# Nanobody design review: DUF3224 domain-containing protein

The target was a DUF3224 domain-containing protein from Pseudomonadota.

Target sequence: MQNTATGTFDVKLTPIGSDDGPIGGMSIDKTFRGDLQGTSAGQMLAFRSGVEGSAGYVAMERVTATLGGKQGSFILQHSGLMDKGTPSLTVVVVPDSASDGLTGLTGTMTIDALQDRHDYVFRYKL

Starting nanobody, numbered sequentially along the chain: EVQLLESGGGEVQPGGSLRLSCAASGFTVSRSFLSWYRQAPGKQREWVSTIIFFNLHVYAESVKGRFTISRDNAKNTLYLQMSSLRAEDTAVYYCAKAKSGSGGNFENPSSVEYWGQGTLVTVKP

All structures and binding outcomes described here were predicted by computation, and none was measured.

## CDR3 and the edge of CDR2

The first candidate made the swap Ser100Pro in the binder's CDR3, where serine had rested against target Gly50. Predicted affinity was higher, and this design became the incumbent. Proline kept the same contact, while hydrogen bonds shifted elsewhere and binder Leu56 reached target Val11. Its ring restricts the backbone, which may have steadied the loop in a suitable shape.

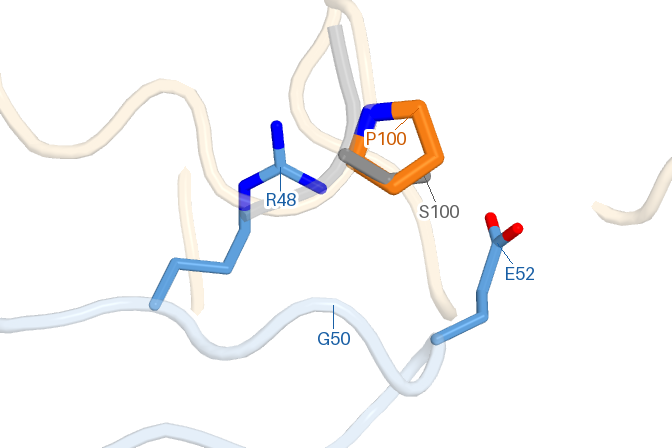
Ser100Pro beside target Arg48, Gly50 and Glu52, with the old side chain in gray, the new one in orange and target residues in blue. Dashes in these pictures mark polar contacts in a single prediction; the description keeps to bonds found in a majority of the models.

Ser102Thr added a methyl group to a CDR3 serine that hydrogen-bonded to target Arg48. Predicted affinity hardly moved, and the incumbent stayed. Threonine only grazed target Pro22 and Arg48, suggesting that the serine's bond contributed little.

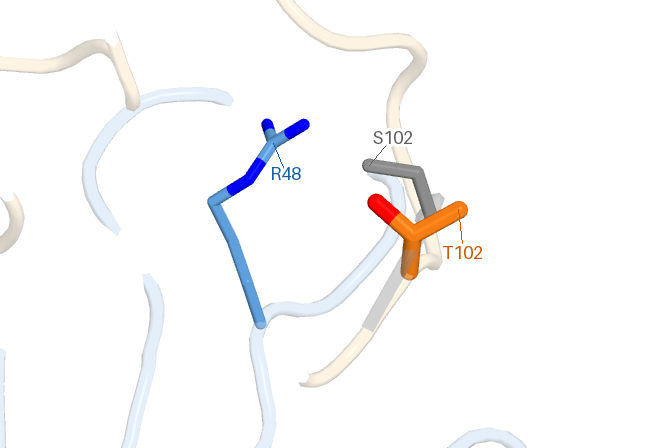
Ser102Thr beside target Arg48.

The next candidate paired Val58Tyr in CDR2 with Ser102Ala. Valine had nestled among target Leu13, Thr14, Pro15 and Met26, and serine had bonded to target Arg48. Together the swaps were expected to hurt, and neither was kept. Alanine gave up the bond, tyrosine lost Thr14, and the backbone hydrogen bond between binder His57 and target Leu13 disappeared. The bulky ring may have disturbed that backbone pairing, though neither swap was tested alone.

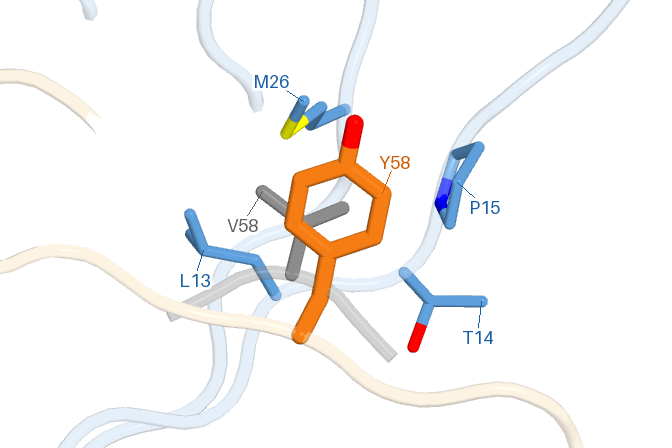
Val58Tyr among target Leu13, Thr14, Pro15 and Met26.

Gly101Trp replaced a CDR3 glycine whose backbone bonded to that of target Ser49. Predicted affinity was lower, so glycine remained. Tryptophan lay against target Phe47, Ser49 and Gly50, but the backbone bond was gone, and binder Phe106 left target Met26. The loop probably rearranged to fit the ring, at a cost the new contacts did not repay.

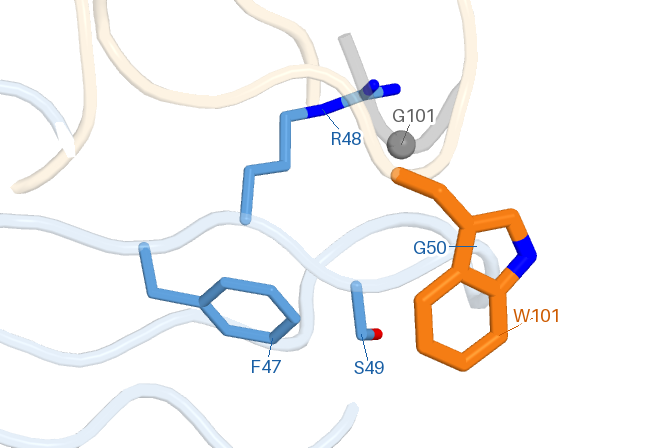
Gly101Trp beside target Phe47, Arg48, Ser49 and Gly50.

Ala98Ser added a hydroxyl to a CDR3 residue that had scarcely reached target Arg48. The swap was expected to help, and it joined Pro100 in the incumbent. Ser98 formed a hydrogen bond to Arg48, while binder Ser102 lost its own. A small polar group at position 98 seemed to suit the arginine's charged end better than a methyl did.

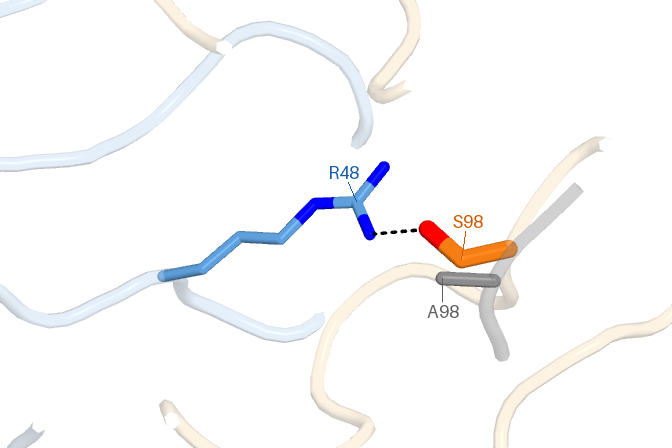
Ala98Ser beside target Arg48.

Phe106Val and Glu107Asp shortened two CDR3 side chains at once. Phenylalanine had leaned on target Met26, and glutamate had brushed target Gly17 and Ser18. The pair made no clear difference to predicted affinity and was not adopted. Both new residues only skimmed target Pro15, while binder Val58 gained target Thr14 and binder Gly104 made a backbone bond with target Pro22. Either these gains compensated, or the phenylalanine's contact was worth little.

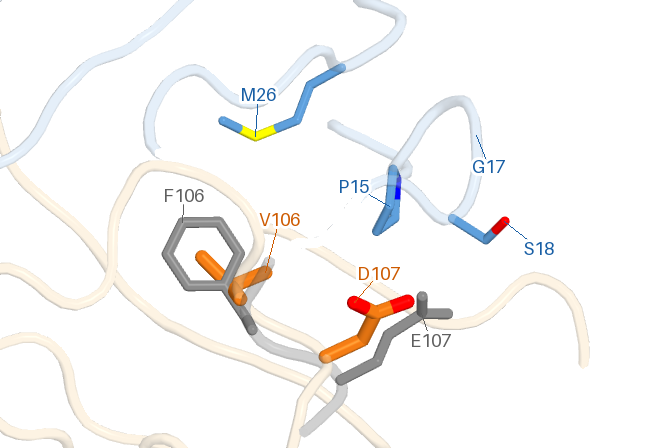
Phe106Val and Glu107Asp with target Pro15, Gly17, Ser18 and Met26.

Another candidate combined Ser98Glu and Pro100Arg. Serine had bonded to target Arg48, and proline had sat against target Gly50 and Glu52. Predicted affinity was much lower, and the incumbent stood. Arg100 kept those neighbors and formed a salt bridge with Glu52, but Glu98 hardly engaged Arg48, and the backbone of binder Lys99 lost its bond to that arginine. Although the charges looked complementary, the longer side chains or the loss of proline's rigidity may have unsettled the loop.

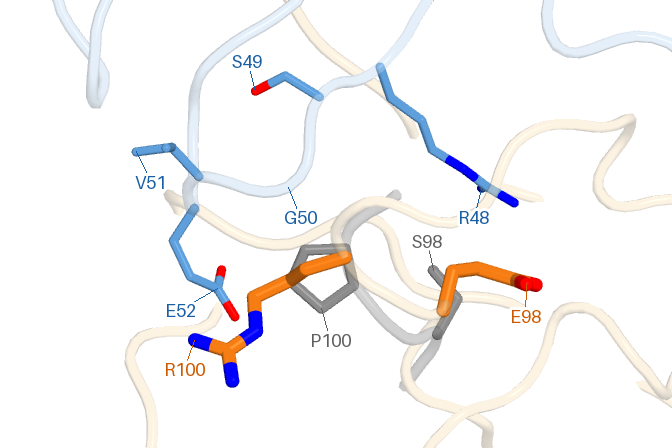
Ser98Glu and Pro100Arg along target Arg48 through Glu52.

Phe33Trp in CDR1 came with Pro100Thr. The phenylalanine had lain against target Arg48, and the proline against target Gly50 and Glu52. This combination was expected to hurt and was set aside. Both replacements retained those partners, and CDR2 even gained contacts, so the contacts did not explain the result. A looser CDR3 or a poorly fitting tryptophan could each have contributed.

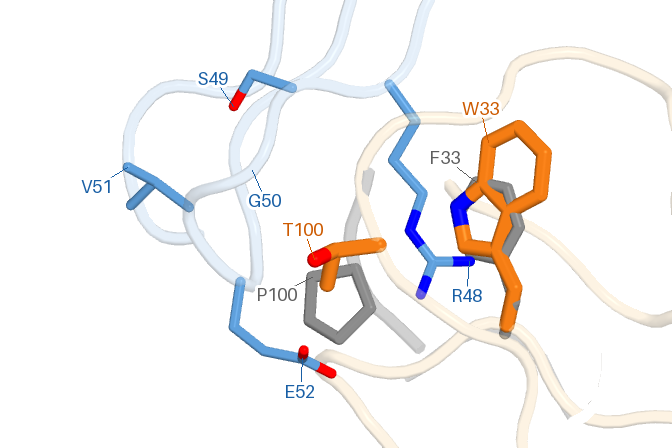
Phe33Trp and Pro100Thr along target Arg48 through Glu52.

## CDR2 and the target loop around Asp116

Asn55Asp put a negative charge on a CDR2 residue that had touched target Asp116 and hydrogen-bonded to target His118 and the backbone of target Ala113. Predicted affinity fell sharply, and asparagine was retained. Aspartate found a bond to the Asp116 backbone but lost the earlier bonds and sat close to that residue's negative charge. Repulsion was a likely cause, together with the loss of the amide, which can donate hydrogen bonds where a carboxylate cannot.

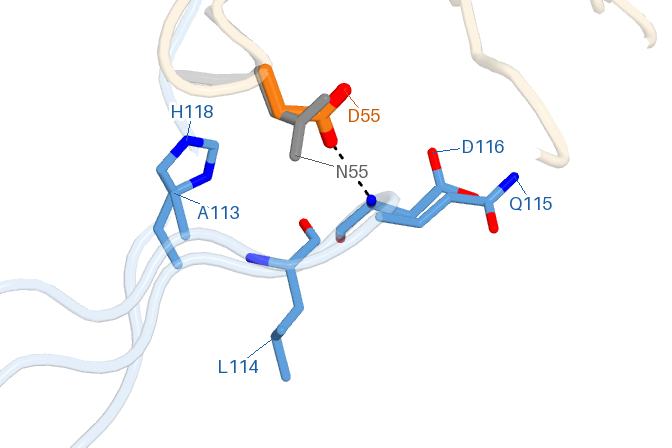
Asn55Asp beside target Ala113, Leu114, Gln115, Asp116 and His118.

His57Leu changed a CDR2 residue that paired its backbone with target Leu13 and bonded through its side chain to target Asp116. The swap was expected to hurt, leaving the incumbent in place. The backbone pairing survived, but leucine could not bond to Asp116, and binder Asn55 and Arg71 lost touch with that residue too. A polar side chain probably suited this acidic neighbor better.

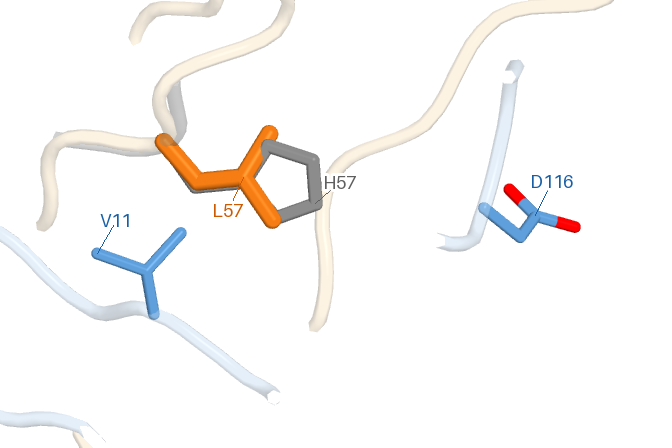
His57Leu with target Val11 and Asp116.

## The target's sheet around Met26 and Arg48, and its flanking loops

Ser32Ala in CDR1 was tried together with Gly104Phe in CDR3. Serine had hydrogen-bonded to target Glu52, while glycine had made only faint contact with target Gly21, Pro22 and Gly24. Predicted affinity was higher, and both swaps entered the incumbent.

Phe104 spread across target Gly24, Met26, Ala46, Phe47 and Arg48, and binder Phe106 withdrew from Met26. Ala32 lost the hydrogen bond, but neighboring binder Arg31 settled against target Glu52, Gly53 and Lys84. Covering a largely nonpolar patch with an aromatic ring was a plausible source of the gain, although the two swaps were never separated.

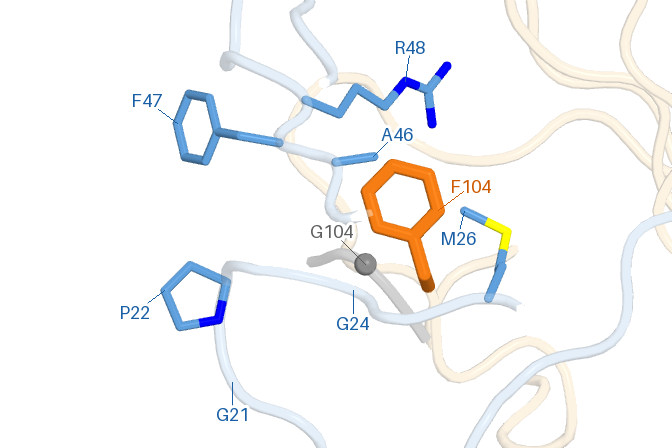
Gly104Phe with target Gly21, Pro22, Gly24, Met26, Ala46, Phe47 and Arg48.

Asn105Lys replaced a CDR3 asparagine that touched and hydrogen-bonded to target Ser18 and Asp20. It was expected neither to help nor to hurt, and was not carried forward. Lysine hovered near target Ser18, Asp19 and Asp20 without forming a salt bridge. The lost bonds may have been worth little, or loose attraction to the acidic loop may have offset them.

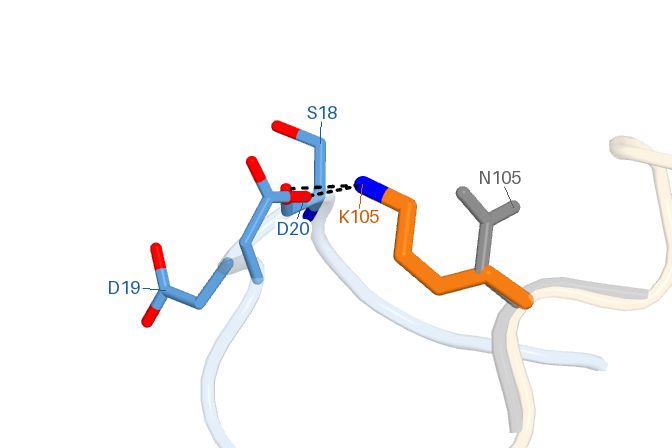
Asn105Lys beside target Ser18, Asp19 and Asp20.

Ser98Asp exchanged the binder serine bonded to target Arg48 for a short acidic residue. Predicted affinity was about level with the incumbent's, so serine stayed. Aspartate made only glancing contact with target Arg48 and Glu52, and binder Pro100 slipped off target Gly50. The serine's particular bond therefore seemed replaceable, perhaps by general attraction between the acid and the arginine.

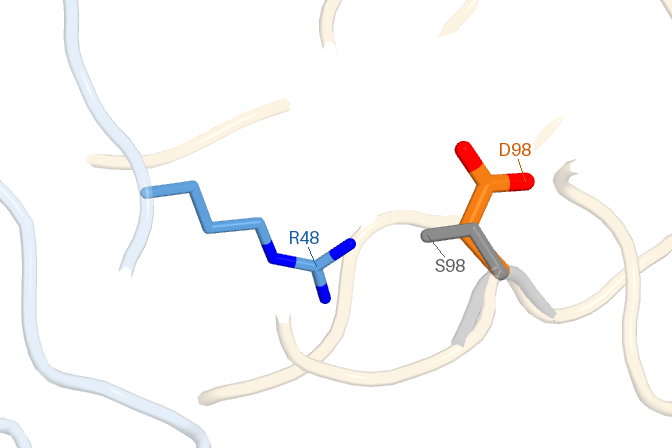
Ser98Asp beside target Arg48.

## The center of CDR2

Ile52Asn put a polar side chain where the binder's isoleucine had pressed against target Met26. The swap was expected to hurt badly and was dropped. Asparagine held no stable contact with the target. Nearby, binder Phe54 lost its backbone bond to target His118, and binder Leu56 parted from target Val11. Isoleucine probably both covered the methionine and braced the rest of CDR2.

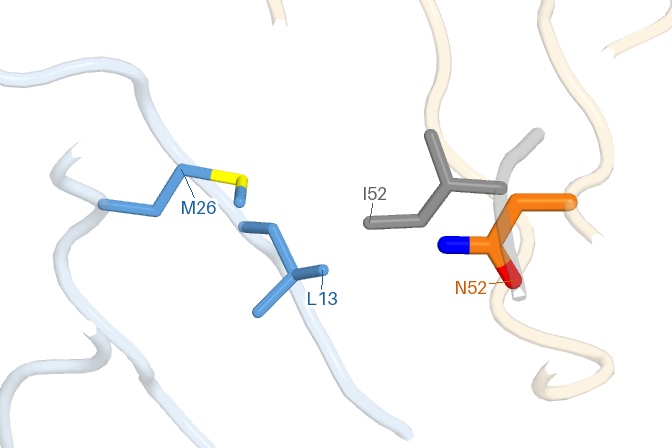
Ile52Asn with target Leu13 and Met26.

Asn55Gly was combined with Ser98Pro in CDR3. In the incumbent, the asparagine bonded to the backbones of target Ala113 and Gln115 and, through its own backbone, to target His118; the serine bonded to target Arg48. Predicted affinity came out lower, and neither swap was kept. Glycine preserved only the His118 bond, proline barely reached Arg48, and binder Arg31 lost its packing against the target. Removing both polar side chains was a likely cause, though altered backbone flexibility could also have mattered.

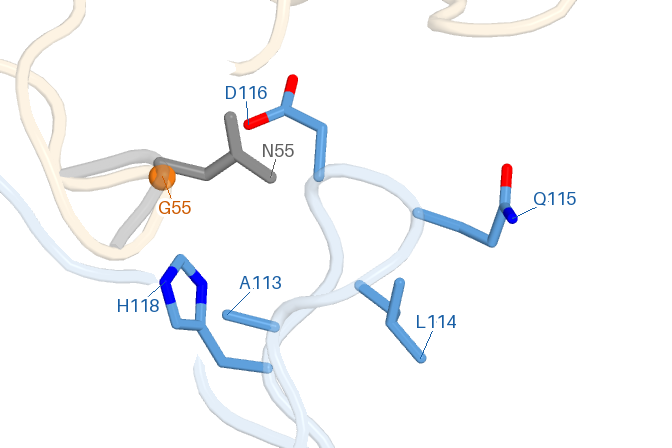
Asn55Gly beside target Ala113, Leu114, Gln115, Asp116 and His118.

## The interface as a whole

The best design in the series carried Ser32Ala, Ala98Ser, Ser100Pro and Gly104Phe. Its predicted affinity was much higher than the starting nanobody's, and its interface was modelled with confidence.

Its sequence: EVQLLESGGGEVQPGGSLRLSCAASGFTVSRAFLSWYRQAPGKQREWVSTIIFFNLHVYAESVKGRFTISRDNAKNTLYLQMSSLRAEDTAVYYCAKSKPGSGFNFENPSSVEYWGQGTLVTVKP

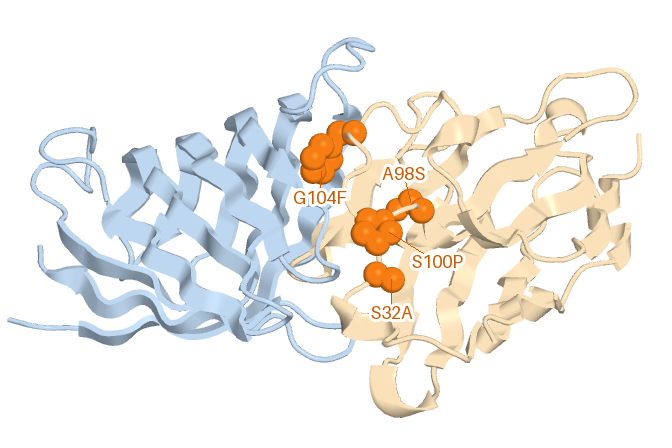
The whole final complex, with the target in pale blue, the binder in pale orange and the side chains that differ from the start as orange spheres.

In CDR2, the predictions favored hydrophobic Ile52 against target Met26, a neutral hydrogen-bond donor at binder position 55, and polar His57 near target Asp116. Binder His57 and Tyr59 paired their backbones with target Leu13, with compact Val58 between them. Binder Phe53 and Phe54 supplied aromatic packing around target Tyr57, but were never varied.

In CDR3, they favored a small polar residue at 98 near target Arg48, proline at 100 and glycine at 101. Phenylalanine at 104, lying across the target's sheet, was favored in combination with binder Ala32. Binder positions 102, 105, 106 and 107 tolerated some change.

The clearest things to avoid, by these predictions, were a polar residue at binder position 52, an acid at 55, and long charged residues at 98 and 100 together. Large rings also called for caution at binder positions 58 and 101, where they coincided with lost backbone bonds to the target and lower predicted affinity.